# Reshaping a nanobody against a Ferrimonas DUF3718 protein

The target was a DUF3718 domain-containing protein from Ferrimonas: MKTLLLASAVLMTTTVGATEFVAADNSRETKLCMAAATANTLQMNVAIDRSGYKLQSIARGIACNDEPINFFAARYNDDQRVVDRLNRHSRTKAKVNITDLARNENKTIIIGGSAVQ

The starting nanobody, numbered sequentially along its chain, was: QVQLVESGGGLVQAGGSLRLSCAASGRTGSITMMGWFRQAPGKEREFVAAISWRSGRTYYADSVKGRFTISRDNAKNTVYLQMNSLKPEDTAVYYCAALARDLGRSFGDFYSYWGQGTQVTVSS

Here is the predicted structure of the unmutated complex.
């Protein structure tokens, strides 16, 4: 197989470990999901502030690839403070699964955010 | 274990239209999103469009918004890319991609699957 692809349309591409994340659009929901996967606490604060959503609305109403944002953060984000903050405002708490973390591979993951009520 | 087969590429004049299809087979029940990337010679592959399988939400690169439409047929595990108002800059190999989830007992991680690509050439 030829080289793994990187798409650069309207773009926030970031890499965490060997995983590359590609934003599917420039919507605020997708930006929040990119931050949920890759941002440290300070960057996440900025992303939340710029989104125009309240934190509880984010934690309860944003999905990333059809998964609640706190579960998505727990899967990919190394900064537990990001995960803990989203969990505190979510209806259902997510835990970091060490088995899932050990599965980081060279791969490209498209991230699409959406508002879910 | 998902296989993707693209079709519908070809040569078209600027301003014309093409419709790409991507049929998925294999363990398709794990698909969460399908979409399209493209790669022009000497350039990096870029995201074009995607559709979420459950929600039906569509996503577009800014360069194609208003000209391209992605749609799906869940019964056939197929996505379509309707490409209108084509420009020479749209010339590329178009790759179908599927994001699938390993449905383990707690969380499955996401995996990407890729098609072989179909050439789209837009002449002046």
């Amino acid at each position: 197989m030829k080289t793994l692809l990187l798409a650069s349309a309207v773009l926030m591409t970031t890499t965490v470990g060997a995983t590359e994340f590609v934003a599917a659009d420039n919507s605020r929901e997708t930006k929040l999901c990119m931050a949920a996967a890759t941002a440290n606490t300070l960057q996440m604060n900025v992303a939340i502030d710029r989104s125009g959503y309240k934190l509880q609305s984010i934690a309860r109403g944003i999905a990333c690839n059809d998964e609640p944002i706190n579960f998505f953060a727990a899967r990919y984000n190394d900064d537990q403070r990001v995960v803990d903050r989203l969990n505190r405002h979510s209806r259902t708490k997510a835990k970091v699964n060490i088995t899932d973390l050990a599965r980081n591979e060279n791969k490209t993951i498209i991230i699409g955010g959406s508002a879910v009520q | 274990q998902v296989q993707l087969v693209e079709s519908g590429g070809g040569l078209v004049q600027a301003g014309g239209s093409l419709r790409l299809s991507c049929a998925a087979s294999g363990r398709t029940g794990s698909i969460t999103m399908m979409g399209w990337f493209r790669q022009a010679p000497g350039k990096e592959r870029e995201f074009v469009a995607a559709i979420s399988w459950r929600s039906g939400r569509t996503y577009y690169a800014d360069s194609v918004k208003g000209r391209f439409t992605i749609s799906r047929d869940n019964a056939k595990n197929t996505v379509y890319l309707q490409m209108n108002s084509l420009k020479p800059e749209d010339t590329a190999v178009y790759y179908c991609a599927a994001l699938a989830r390993d449905l383990g007992r707690s969380f499955g991680d996401f995996y990407s699957y890729w098609g072989q690509g179909t050439q789209v050439t837009v002449s002046s």

Every structure and binding outcome here came from computation, and none from experiment.

## CDR3 and CDR2 along the target's strands

Our first mutant carried two CDR3 substitutions, L99Q and D109G. L99 rested against target I109, while D109 hydrogen-bonded to target Y76 and formed a salt bridge with target K107.

Predicted binding improved, and this became the baseline, the design on which further substitutions were made. Q99 still lay against target I109 and added a hydrogen bond to the backbone of target I110. G109 only grazed target R75, but over in CDR2, S55 gained hydrogen bonds to target D66. The new bonds may have outweighed the lost ones, though neither substitution could be credited alone.

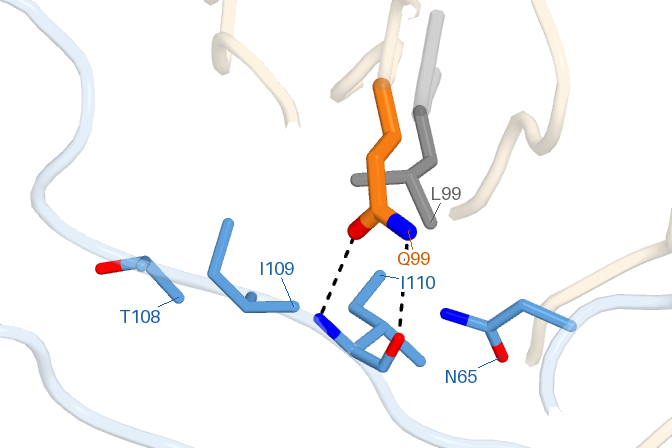
L99Q, with the old side chain in gray, the new one in orange, and target N65, T108, I109 and I110 in blue. Only one of the repeated predictions is pictured each time, with dashes for its possible hydrogen bonds; only those that persist from model to model count as bonds in the text.

Next came S52Y and Y59L in CDR2. S52 had brushed target D66, while Y59 lay against target A24 and G112 and hydrogen-bonded to the backbone of target G112 and G113. Computed binding went down sharply, and the mutant could not be placed reliably on the target. Leucine's lack of a hydroxyl was one plausible cause, and crowding by the larger residue at 52 was another.

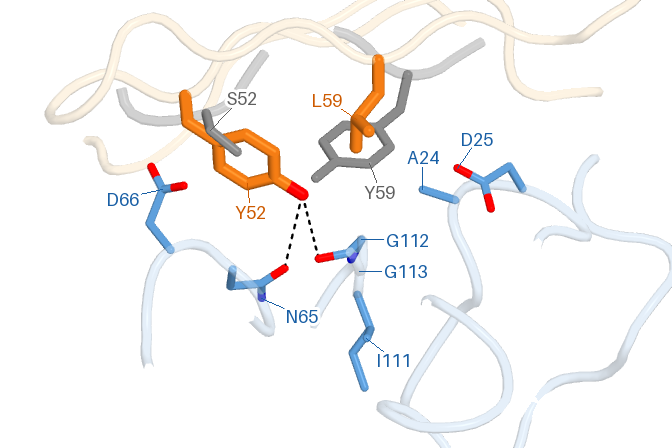
S52Y and Y59L, with target A24, D66, G112 and G113.

Back in CDR3, F110Y was paired with Y111F. F110 leaned on target R75 and Y76, and Y111 had no regular partner. Predicted binding was essentially unchanged, so the baseline stayed. Y110 kept both contacts, reached target I109 and made a backbone hydrogen bond to target K107, which F111 just skimmed. Both positions remained aromatic, perhaps explaining the tolerance.

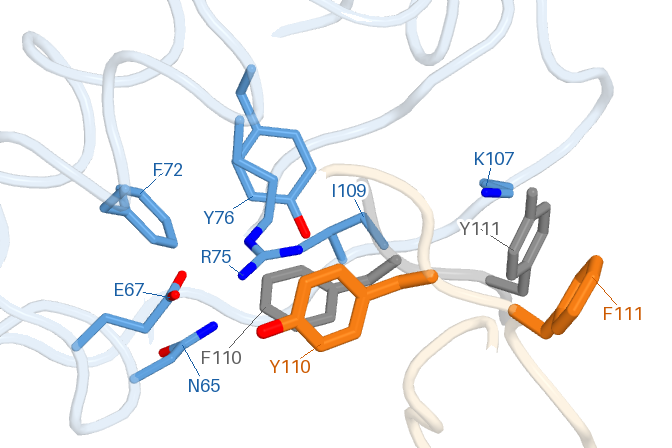
F110Y and Y111F, with target R75, Y76, K107 and I109.

Y59R then replaced only the tyrosine that met target A24, G112 and G113. The result was a large predicted loss, with no dependable bound arrangement. Arginine can donate hydrogen bonds too, so that ability was apparently insufficient. Its flexible, charged side chain was probably a poor stand-in for a rigid ring tipped with a hydroxyl.

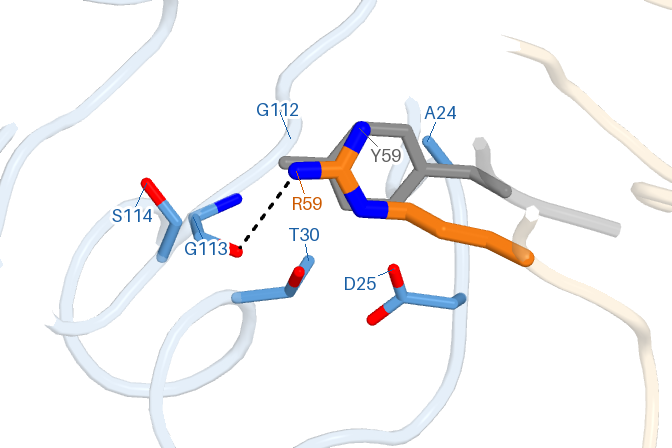
Y59R, with target A24, D25, G112 and G113.

## CDR3 near target I109, R75 and D100

Another mutant combined Q99R with R105W. Q99 touched target I109 and bonded to the backbone of target I110, whereas R105 had no persistent contact. This one ranked far lower, and its position on the target was uncertain. A longer, charged residue may have fitted badly beside the two isoleucines, although the tryptophan could also have been responsible.

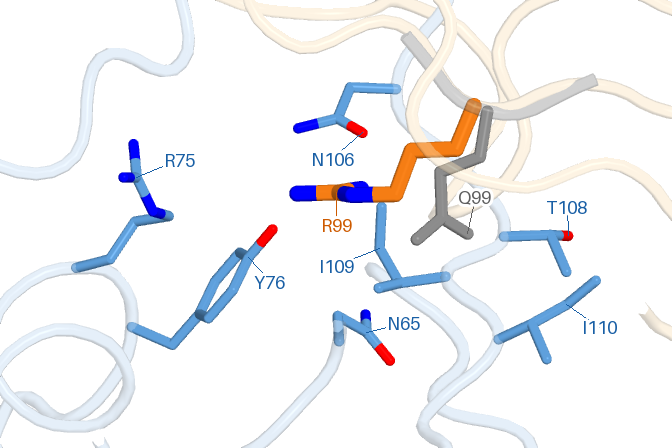
Q99R laid onto the baseline's pose, with target N65, T108, I109 and I110.

G108S put a small side chain on a glycine that had only fleeting contact with target D100. Computed binding held about level, and the substitution was not kept. S108 hydrogen-bonded to target R75 through its backbone, which suggested that the side chain was accommodated but added little.

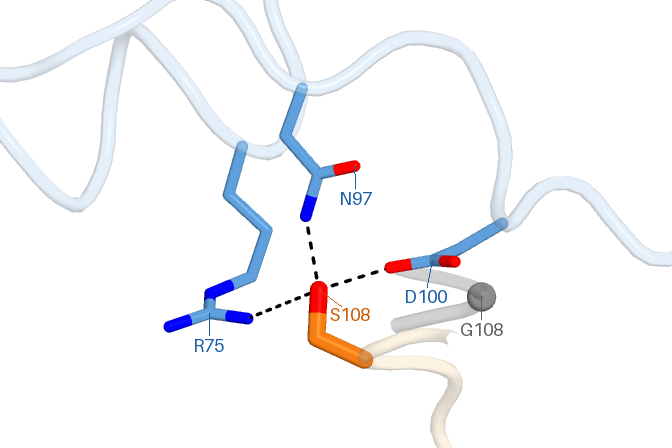
G108S, with the old binder laid onto the new pose beside target R75, N97 and D100.

Just along the loop were S106P and F107S. S106 made no consistent contact, and F107 lightly touched target R75, I98 and D100.

Together they were predicted to strengthen binding, and both entered the baseline. P106 had no stable partner either, and S107 merely grazed target I98. Next door, however, binder R105 gained a salt bridge with target D100, while also approaching the like-charged target R103. Proline restricts a backbone and serine takes less room than phenylalanine, so the pair may have reshaped the loop to present that arginine.

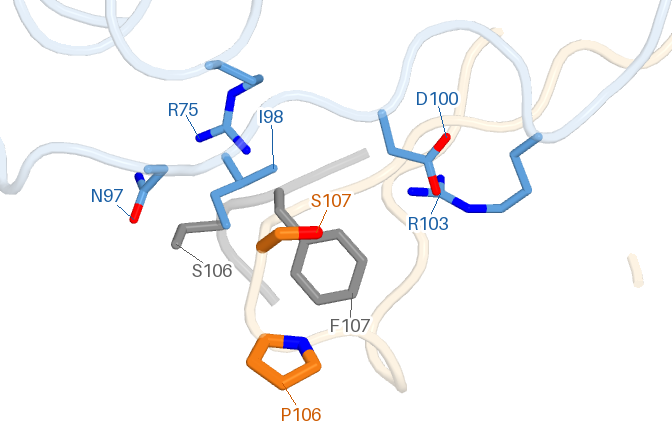
S106P and F107S, with target R75, I98, D100 and R103.

## The loops facing target D66, R75 and E105

S52R and R101Y changed one residue in CDR2 and one in CDR3. Both had made only glancing contact, S52 with target D66 and R101 with target R75. Predicted binding was greatly reduced, and no trustworthy complex emerged. An arginine might have complemented the target's aspartate, but both mutants with a bulky residue at 52 fared badly. That hinted at limited room, although each also carried a second substitution.

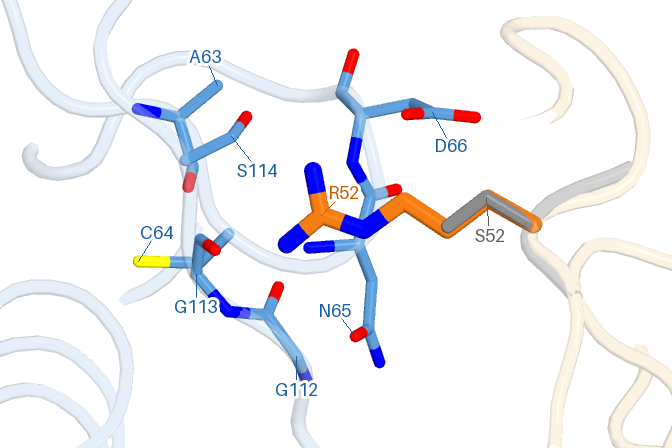
S52R laid onto the baseline's pose, with target C64, N65, D66 and G113.

F110D exchanged an aromatic ring for a short acid. The phenylalanine sat against target R75 and Y76, with its backbone hydrogen-bonded to target K107.

The mutant ranked higher and became the baseline. D110 made backbone hydrogen bonds to target Y76 and K107. Meanwhile binder R101 settled against target R75, and binder Y111 against target E105. A negative charge plausibly suited the neighborhood of target R75 and K107, but no salt bridge from D110 appeared, so the benefit may instead have come from the loop's rearrangement.

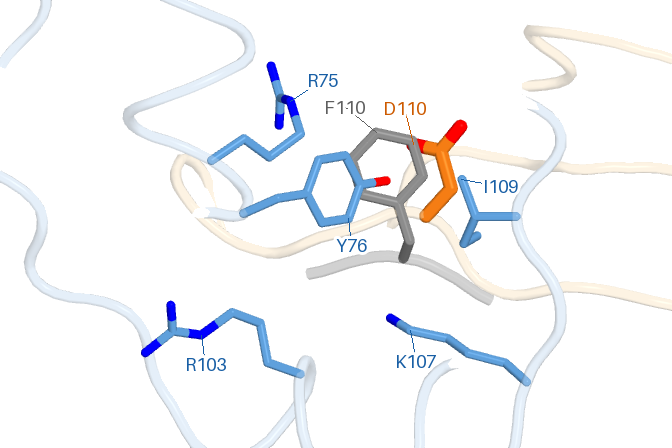
F110D, with target R75, Y76, R103 and K107.

What about Y111R, at the tyrosine now touching target E105? Predicted binding hardly moved, and the baseline kept its tyrosine. R111 did form a salt bridge with that glutamate. Charged groups must give up some water to pair, which may be why the bridge was worth about as much as the ring contact.

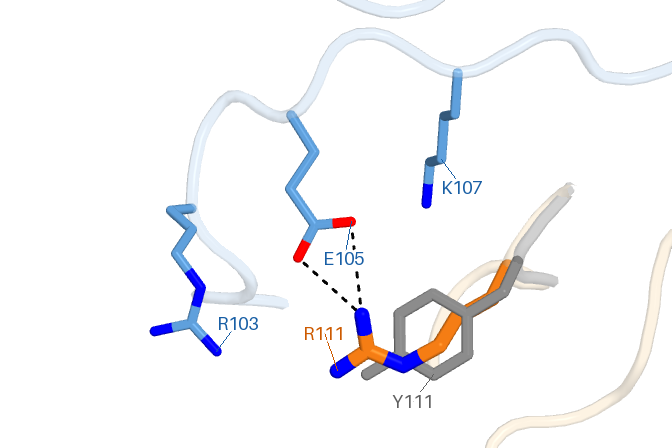
Y111R, with target R103, E105 and K107.

## CDR2 at target A24, G112 and G113

Y59I put a branched hydrocarbon in place of the tyrosine that covered target A24 and G112 and bonded to the backbone of target G112 and G113. Computed binding fell steeply, leaving no reliable placement. Isoleucine is hydrophobic, but it probably could not replace either the flat face or the polar tip.

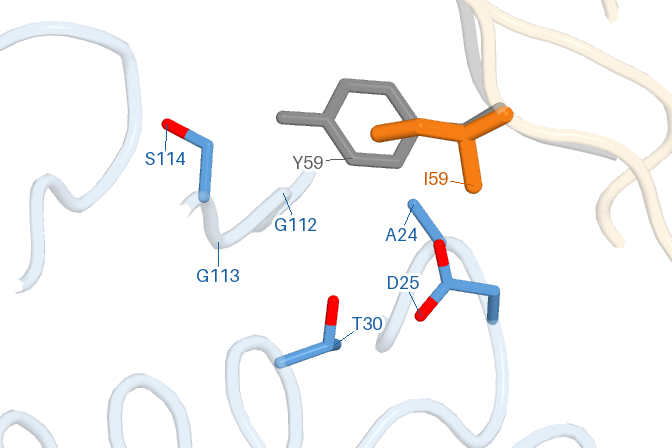
Y59I, with target A24, T30, G112 and G113.

Y59V placed a smaller side chain at the same contact with target A24, G112 and G113. It ranked far below the baseline, also without a well-defined complex. Arginine, isoleucine and valine had now each caused a large predicted loss alone, as had leucine in a pair. The likeliest reading was that this site favored tyrosine's ring and hydroxyl, though no mutant separated the two.

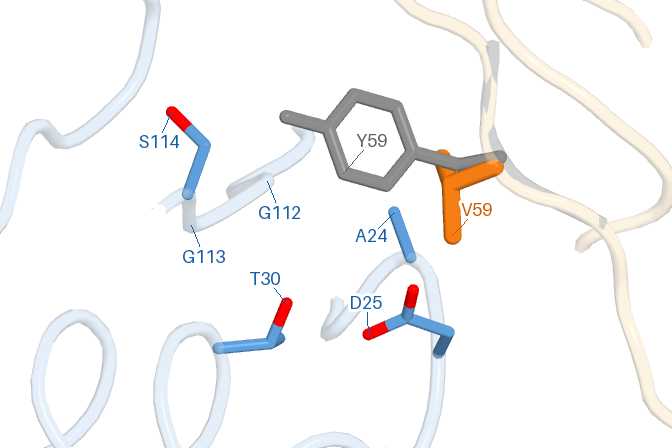
Y59V laid onto the baseline's pose, with target A24, D25, G112 and G113.

## Charged and polar contacts of CDR2 and CDR3

R101E reversed the charge of an arginine that lay against another arginine, target R75. The mutant ranked about the same and was not carried forward. E101 scarcely reached target R75. Binder D110 gained a salt bridge to that residue, but binder R105 lost its bridge to target D100. Any relief from repulsion may have been offset elsewhere in the loop.

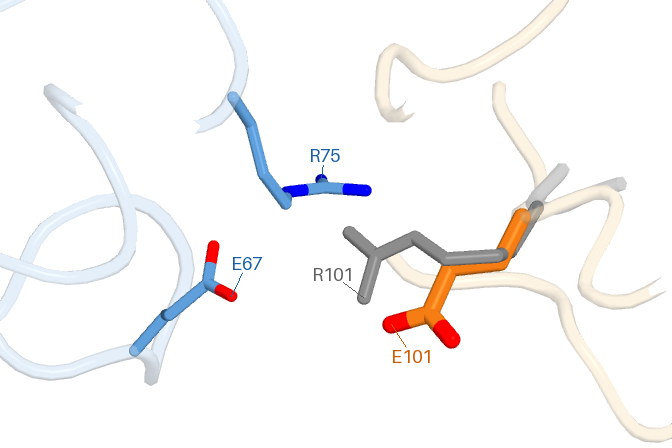
R101E, with target E67 and R75.

Then S55R arrived with D110L. S55 hydrogen-bonded to target D66 through both side chain and backbone, and the backbone of D110 bonded to target Y76 and K107.

This pair was predicted to weaken binding. R55 lay against target D66 and kept the backbone bond, but lost the side-chain one. L110 touched target Y76 and I109 and retained the bond to target K107. The contacts of binder R101 with target R75 and binder Y111 with target E105 both vanished. They had appeared with F110D, so a hydrophobic residue at 110 may have undone that arrangement, though the missing serine hydroxyl could also have mattered.

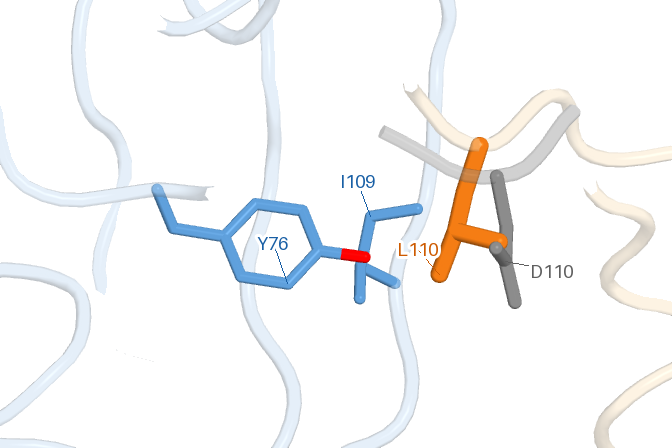
D110L, with target Y76 and I109.

R54Q and R57G removed two positive charges from CDR2. R54 lay against target D66 and exchanged hydrogen bonds with it, while R57 touched target S114. There was no clear predicted gain or loss, and the baseline stood. Q54 kept the contact and its own backbone's bond to target D66, G57 lost regular contact, and binder R101 gained a salt bridge with target E67. Neither CDR2 arginine seemed essential, although that bridge may have compensated.

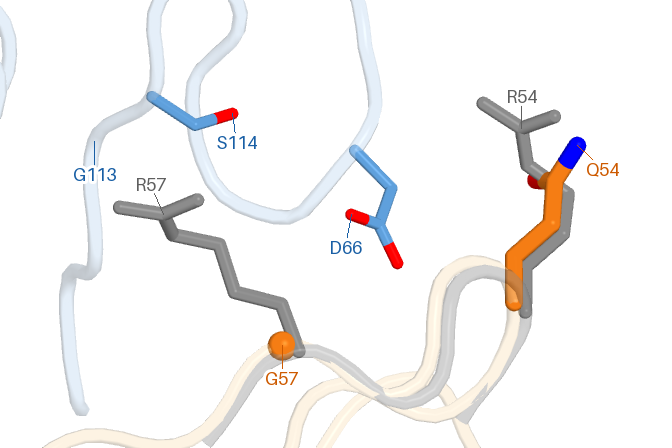
R54Q and R57G, with target D66, G113 and S114.

R101T and R105G removed two positive charges from CDR3. R101 rested on target R75, and R105 formed salt bridges with target D100 and E105. Predicted binding dropped a long way, and the mutant had no convincing position on the target. Losing those bridges and loosening the loop with glycine were plausible causes, but a cost from the threonine could not be excluded.

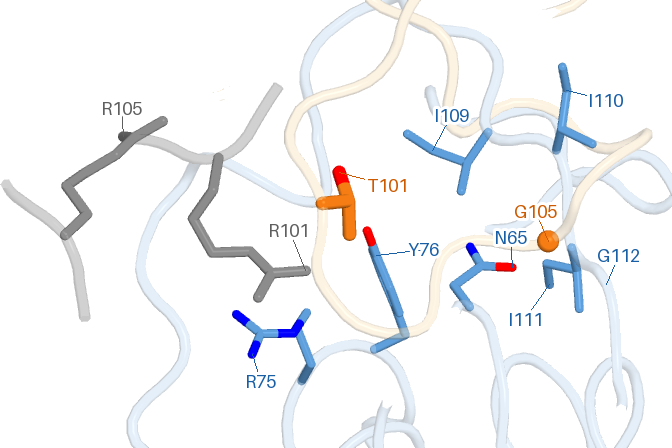
R101T and R105G laid onto the baseline's pose, with target N65, R75, Y76 and I109.

## The whole interface

The best design carried L99Q, S106P, F107S, D109G and F110D, all in CDR3. It ranked far higher than the start, and its interface was predicted with confidence.

Its sequence was: QVQLVESGGGLVQAGGSLRLSCAASGRTGSITMMGWFRQAPGKEREFVAAISWRSGRTYYADSVKGRFTISRDNAKNTVYLQMNSLKPEDTAVYYCAAQARDLGRPSGGDYSYWGQGTQVTVSS

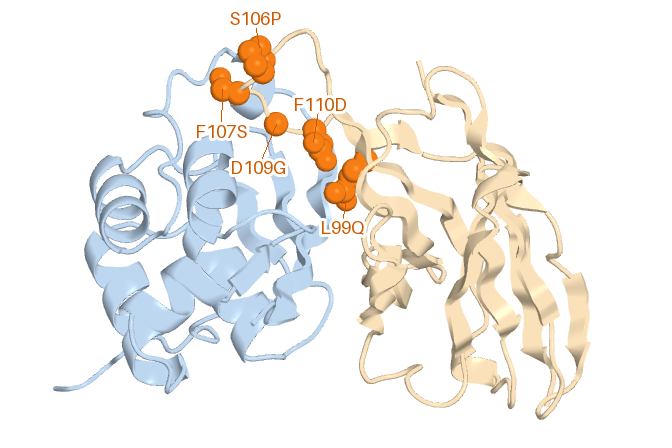
The whole final complex, with the target in pale blue, the binder in pale orange and the side chains that differ from the start as orange spheres.

So what did this target want from a binder? Most clearly, the predictions favored tyrosine at 59, lying against target A24 and bonding to the backbone of target G112 and G113. Nearby, they favored small hydroxyl-bearing residues at 52 and 55 facing target D66, though that evidence came from paired substitutions. Binder M33, F37, F47 and A50 covered a hydrophobic patch formed by target V22, A24 and I110, but were never varied.

In CDR3, the predictions favored aspartate over phenylalanine at 110, the only predicted gain traced to a single substitution. Paired substitutions supported glutamine at 99, bonding to the backbone of target I110, along with compact residues at 106, 107 and 109. They also pointed to keeping arginine at 105 within reach of target D100 and E105.

The predictions argued against replacing Y59 and, less certainly, against bulk at 52, arginine at 99 or removing R105. Binder positions 54, 57, 108 and 111 tolerated the substitutions tried, but an added salt bridge or hydrogen bond did not by itself guarantee better computed binding.